# Antibody variants against a bacterial STAS/SEC14 domain-containing protein

Target, a bacterial STAS/SEC14 domain-containing protein: MIDLIDIGIDDALAFRVEGSITKDEMTTVLNHAREKIEAHDTIVLFEQIDSFGSVEMGALVEEFKYLFEVGISNIRKAAVLTDKKWVTKVVALEDKVFKSIEMKCFPISEREAAIAFLREA

Starting Fv, with heavy (HC) and light (LC) chains each numbered sequentially: VH: QVQLQQSGPRLVRPSQTLSLTCAISGDSIKKSAAWWSWIRQSPSRGLEWLGRTLYLYGWINEYAVSVKSRITVNPDTSRNQFTLQLNSVTPEDTALYYCARSLTFFNPAALAYWGQGTLVTVSS VL: QSALTQPASVSGSPGQSITISCTGTSSNIGYSKEVTWYQQHPDKAPKVLLYFVNNRPSGVSSRFSGSKSGNTASLTISGLQAEDQADYHCSSTDRDVDPVFGGGTKLTVL

Co-folded model of the target and the binder:
Amino acid sequence: MIDLIDIGIDDALAFRVEGSITKDEMTTVLNHAREKIEAHDTIVLFEQIDSFGSVEMGALVEEFKYLFEVGISNIRKAAVLTDKKWVTKVVALEDKVFKSIEMKCFPISEREAAIAFLREA
Amino acid sequence: QVQLQQSGPRLVRPSQTLSLTCAISGDSIKKSAAWWSWIRQSPSRGLEWLGRTLYLYGWINEYAVSVKSRITVNPDTSRNQFTLQLNSVTPEDTALYYCARSLTFFNPAALAYWGQGTLVTVSS
Amino acid sequence: QSALTQPASVSGSPGQSITISCTGTSSNIGYSKEVTWYQQHPDKAPKVLLYFVNNRPSGVSSRFSGSKSGNTASLTISGLQAEDQADYHCSSTDRDVDPVFGGGTKLTVL
Repeated sequence: MIDLIDIGIDDALAFRVEGSITKDEMTTVLNHAREKIEAHDTIVLFEQIDSFGSVEMGALVEEFKYLFEVGISNIRKAAVLTDKKWVTKVVALEDKVFKSIEMKCFPISEREAAIAFLREA
Repeated sequence: QVQLQQSGPRLVRPSQTLSLTCAISGDSIKKSAAWWSWIRQSPSRGLEWLGRTLYLYGWINEYAVSVKSRITVNPDTSRNQFTLQLNSVTPEDTALYYCARSLTFFNPAALAYWGQGTLVTVSS
Repeated sequence: QSALTQPASVSGSPGQSITISCTGTSSNIGYSKEVTWYQQHPDKAPKVLLYFVNNRPSGVSSRFSGSKSGNTASLTISGLQAEDQADYHCSSTDRDVDPVFGGGTKLTVL
């Protein structure tokens, strides 16, 4: 399940992941990302990851299409909120590879610190 | 079909290094985006996870707290295999050792593919 | 000492349903839905039956189902068959804890 959430930042795409992810859910989130980029040129991401169940292969295909269509240069910062140790290690690698995006992990309990990070210029 | 073939010595003396190899066929250690684990099983302790490795943009290793000071898991992309190295072994390290692959990238602890097992005895 | 507690043995007759419990703590089973069940026949490697409490991998019979309440996970086998006679292991994880296993449960089909 992916739910869009409101963090009080106009140029933010914010969502929460819990359990299984479907193609339709991923497509909905990525469509909102496209709308935000059209309105604001660049965006920040707020990604709360509580847990993973299963992920449909169609969801992975939609994520791949998004990266090619939009280009990662339209994303300037990403905050990943998780208590999963392995996810924090994956994000650390992504931050090194995708140099145009400043990425940082936060414990799920530190929502306000994550929002403050996204508001910094 | 994904298959995991284990090899390595079955007898190791105390204080030496236990070294096991897991050769992979029907899949790629680097391209799969799967977690590759070592697990052991003994009558006194049951199943114990030891460590795992993942390639995604780079290598990630994770090790069990109980063995973290003595363990290394080494992937080898050119041979499509990964090894377990456990230093300074004692008789308490006597166990049936397995390598395994996760079901998916998103579920690292759900181990769907297993090697045949290697019984390793640590004794003088 | 196993981090997760399972009964040492359970038994049932063909066609019946049985349930195997796996009790942990608020830091593992009580914390998250990362619960995995394995079946192990003699002299064979474990086989994953369920992950994320109740997700079945392709090829696993719908006779196997899982649930979780509080600190206890449960595996239910309906329509018990002779080939279900095996050892059953639960496992769980959390953010700061390695994957941990139960002590295993021997199922006998009478």

All structures and binding effects below are computed predictions, and experiments might show otherwise.

## HC L56V

With HC L56V, in CDR-H2, the antibody is predicted to bind much more tightly. Both leucine and the shorter, β-branched valine rest against V90 on a target helix. Valine may fit more comfortably, but the contacts alone do not explain the gain. This variant becomes the parent.

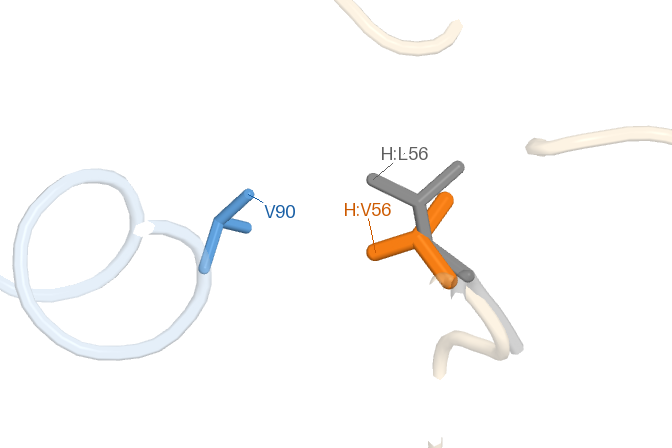
HC L56V beside target V90, with the old side chain gray, the new one orange and the target residue blue. Throughout, dashed lines are the polar contacts of just the one model drawn; some don't hold up in repeat predictions, and the text doesn't count them.

## HC F105R and HC N107G

Pairing HC F105R with HC N107G in CDR-H3 gives much weaker predicted binding than the parent's. The phenylalanine lies against target W86 and V90, while the asparagine hydrogen-bonds to the backbone of target F52 and G53. Arginine and glycine only graze the target. New contacts elsewhere, including a hydrogen bond from HC E62 to the target W86 backbone, apparently cannot compensate. Either mutation could be responsible, and neither is kept.

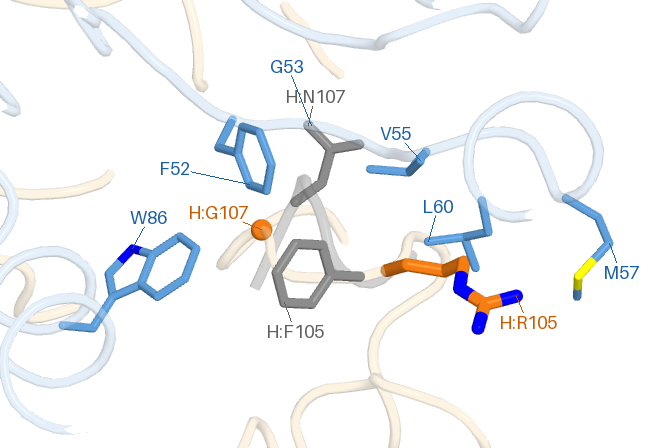
HC F105R and HC N107G near target F52, G53, V55, M57, L60 and W86, with the parent laid onto the variant's pose.

## HC A109G

The CDR-H3 mutation HC A109G leaves predicted binding essentially unchanged. Neither residue maintains contact with the target, so the methyl group seems dispensable. A hydrogen bond appears between LC N55 and target S20 without evident benefit, and the parent is retained.

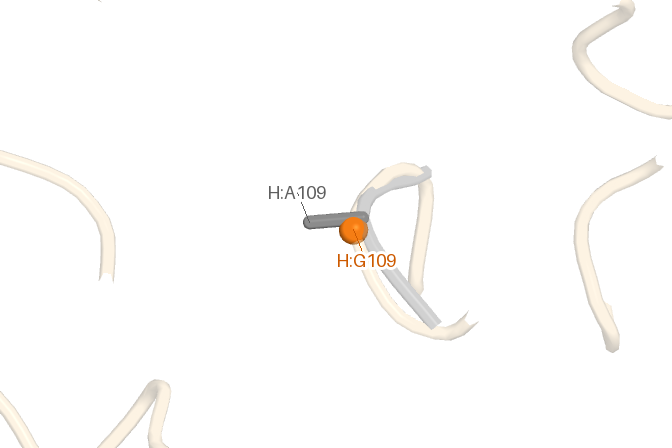
HC A109G, with no target residue near enough to draw.

## HC F106G and LC K33D

A variant carrying HC F106G in CDR-H3 and LC K33D in CDR-L1 is predicted to bind far more weakly. Glycine removes the ring that meets target F52, V55 and L60. Aspartate gives up lysine's salt bridge to target E18, whose negative charge it shares. HC F105 also loses its contact with target V90, and HC N107 its hydrogen bonds to the target backbone. This pairing cannot apportion the damage, and both mutations are dropped.

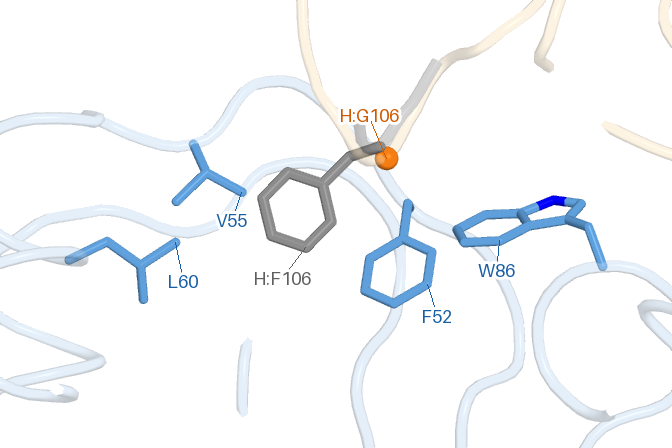
HC F106G with target F52, V55, L60 and W86.

## HC F105L and HC N107S

Together, HC F105L and HC N107S greatly weaken predicted binding. No reliable pose emerges, so the new contacts are unknown. Leucine remains hydrophobic and serine polar, but these smaller side chains may fail to reproduce the packing against target W86 and V90 or the bonds to the target F52 and G53 backbone. The parent stands.

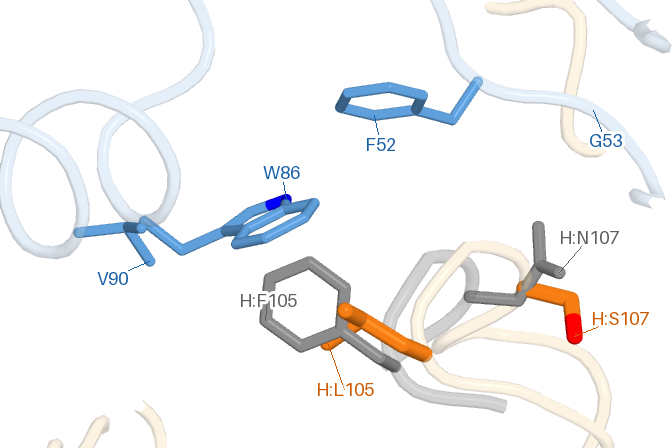
HC F105L and HC N107S with target F52, G53, W86 and V90.

## LC N55Y

In CDR-L2, LC N55Y yields a variant expected to bind much more weakly. Asparagine only brushes target S20, G53 and S54, whereas tyrosine presses against target S20 and G53 and hydrogen-bonds to that serine. These added contacts do not account for the loss, though a bulky ring may be awkward to accommodate beside the target's loops. Asparagine stays.

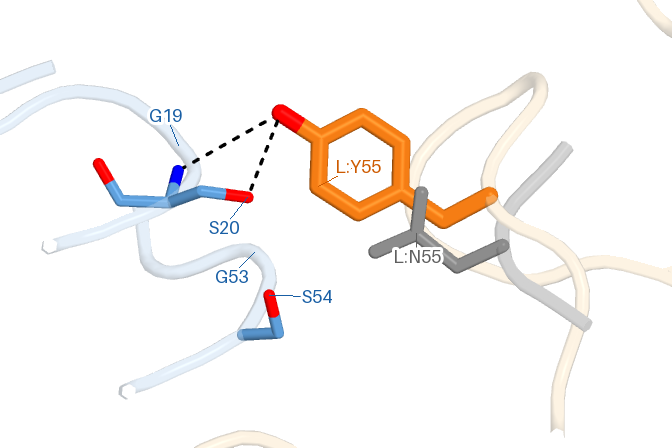
LC N55Y beside target G19, S20, G53 and S54.

## HC K31T

The HC K31T variant, altered in CDR-H1, is predicted to bind more tightly. Neither lysine nor threonine touches the target consistently, so the effect is presumably indirect, perhaps through loop shape or the removal of a positive charge. The mutation joins HC V56 in the new parent.

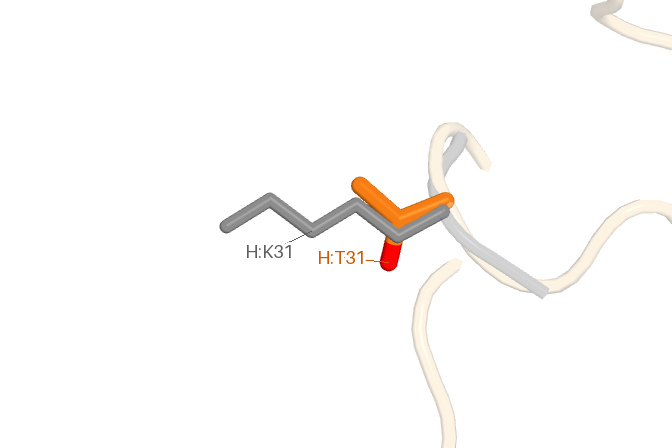
HC K31T, with no target residue within drawing range.

## HC V56L

Restoring leucine through HC V56L makes predicted binding much weaker. In the parent, valine makes only glancing contact with target V90 and L93; with leucine, the pose is uncertain. Valine's advantage over leucine thus holds with either residue at HC 31, and seems unlikely to come from extensive packing. The reversal is not kept.

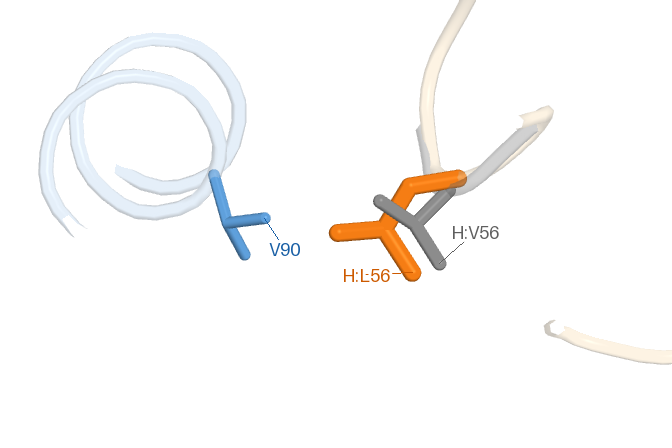
HC V56L near target V90, with the variant laid onto the parent's pose.

## HC F106G

With HC F106G alone, the antibody is predicted to bind far more weakly. Glycine cannot replace the ring's packing against target F52, V55 and L60. Once again, HC F105 loses target V90, and HC N107 loses its bonds to the backbone of target F52 and G53. These losses therefore do not require LC K33D, and they suggest that HC F106 both covers a hydrophobic patch and positions its neighbors. Phenylalanine is retained.

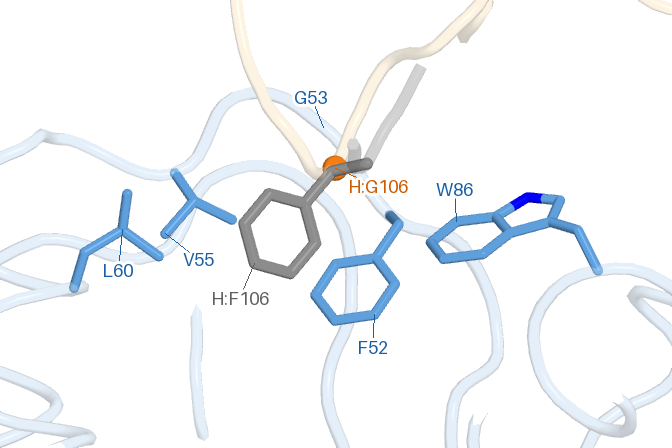
HC F106G with target F52, G53, V55, L60 and W86.

## HC V56F and LC Y51P

Predicted binding weakens sharply when HC V56F accompanies the framework mutation LC Y51P. Phenylalanine settles against target V90 and E94, while proline loses tyrosine's light contact with target G53 and S54. LC N55 gains a hydrogen bond to target S54 and LC D96 a salt bridge to target K85, but HC N107 no longer bonds to the target backbone. Proline, which restricts the main chain, may disturb this region, although neither mutation is tested alone. Both are set aside.

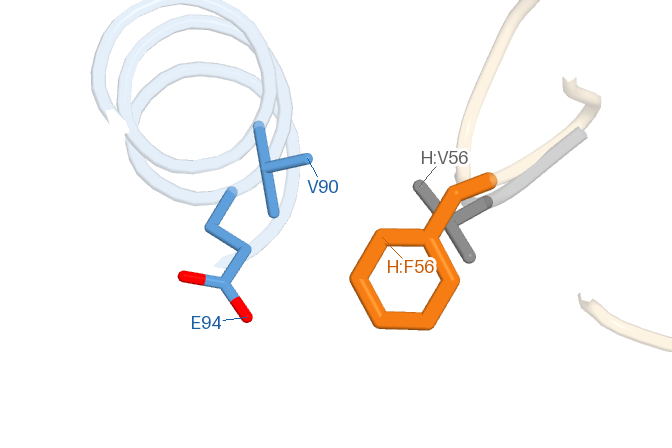
HC V56F beside target V90 and E94.

## HC V56W

The HC V56W variant is expected to bind much more weakly. Tryptophan meets target V90 more fully than valine does, yet the salt bridge between LC K33 and target E18 disappears. Accommodating the large indole may shift the antibody at a cost elsewhere in the interface. The parent is unchanged.

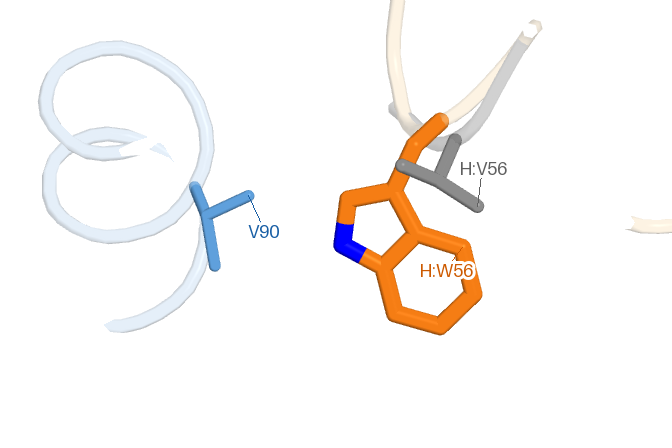
HC V56W near target V90, with the parent laid onto the variant's pose.

## HC V56Y and LC P99V

Combining HC V56Y with LC P99V in CDR-L3 gives a variant predicted to bind more tightly. Tyrosine lies against target V90 and E94 and hydrogen-bonds to the glutamate, which phenylalanine's ring has no hydroxyl to do. HC E62 also gains a hydrogen bond to the target W86 backbone. Tyrosine's polar tip may make its bulk worthwhile, but LC P99V could contribute indirectly, even though neither residue there holds a target contact. Both mutations are carried forward.

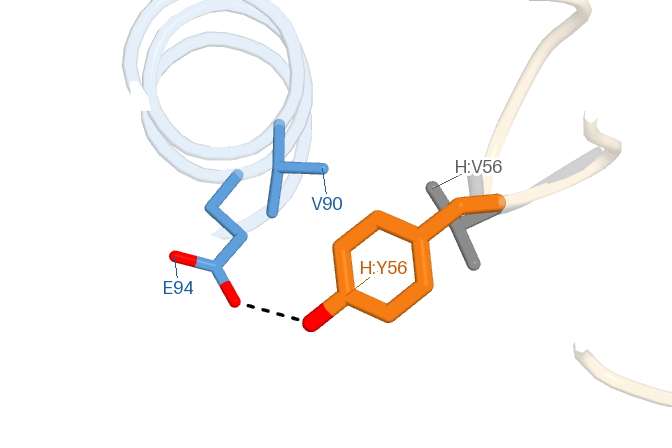
HC V56Y beside target V90 and E94.

## HC I60Y

Introducing HC I60Y into CDR-H2 leads to far weaker predicted binding. Isoleucine nestles against K89, V90 and L93 on the target helix. The variant cannot be placed with confidence, so crowding by the longer, more polar tyrosine is only a possible explanation. Isoleucine remains.

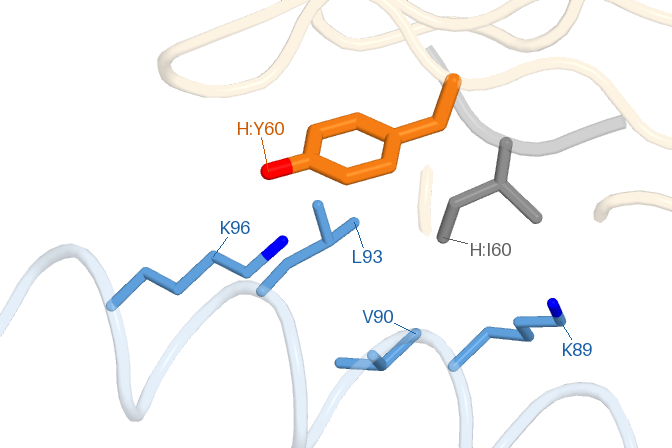
HC I60Y with target K89, V90, L93 and K96.

## HC L54I and LC D98N

With HC L54I in CDR-H2 and LC D98N in CDR-L3, the antibody is predicted to bind much more weakly. In the parent, HC L54 just skims target V90 and LC D98 has no lasting target contact. The variant's pose is unreliable, and the contacts do not explain why moving a branch point and removing a charge cost so much. Neither mutation is adopted.

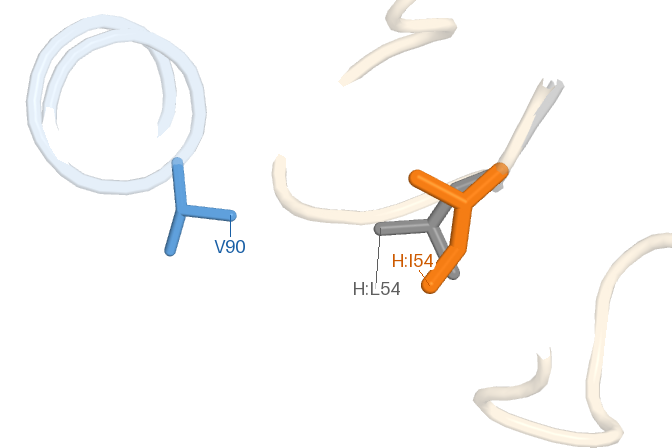
HC L54I near target V90, with the variant laid onto the parent's pose.

## HC K31T, HC L56Y and LC P99V together

The best design of the series differs from the start by HC K31T, HC L56Y and LC P99V. It is predicted to bind much more tightly than the starting Fv, with a confidently modelled interface.

Its sequence: VH: QVQLQQSGPRLVRPSQTLSLTCAISGDSIKTSAAWWSWIRQSPSRGLEWLGRTLYYYGWINEYAVSVKSRITVNPDTSRNQFTLQLNSVTPEDTALYYCARSLTFFNPAALAYWGQGTLVTVSS VL: QSALTQPASVSGSPGQSITISCTGTSSNIGYSKEVTWYQQHPDKAPKVLLYFVNNRPSGVSSRFSGSKSGNTASLTISGLQAEDQADYHCSSTDRDVDVVFGGGTKLTVL

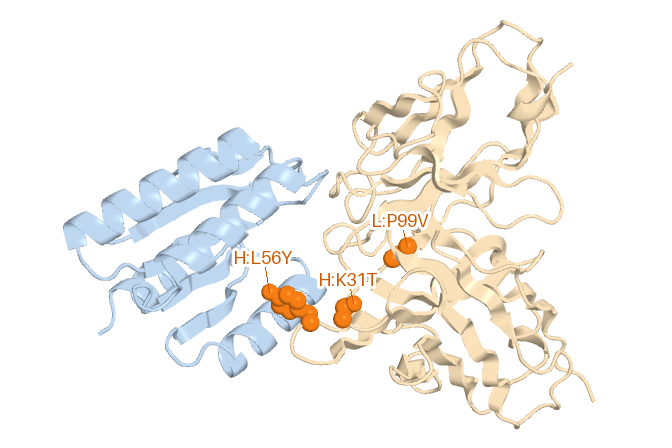
The whole final complex, with the target pale blue, the antibody pale orange and side chains that differ from the start as orange spheres.

## What this target wants from a binder

The predictions favor hydrophobic coverage of two patches. HC F106 supplies an aromatic ring for target F52, V55 and L60. Along the target helix, HC W35, F105 and P108 meet target W86, and the branched HC I60 meets target K89, V90 and L93. HC Y57 extends this coverage to target V97 and F98.

Polar partners complete the modelled interface. The HC N107 amide bonds to the target F52 and G53 backbone, and LC Y31 bonds to target D83. Opposite charges pair HC E62 with target K89, LC K33 with target E18, and LC E34 with target K84.

At HC 56, the predictions prefer compact valine to leucine or tryptophan. Tyrosine, reaching target E94, does better still when accompanied by LC V99. Away from the contacts, threonine is favored over lysine at HC 31.

They disfavor removing the HC F106 ring, replacing HC F105 and N107 together, and placing tyrosine at HC 60 or LC 55. They also count against HC V56F with LC Y51P, and HC L54I with LC D98N. Neither added contacts nor conservative chemistry ensures tighter predicted binding, so each mutation is best judged across the whole interface.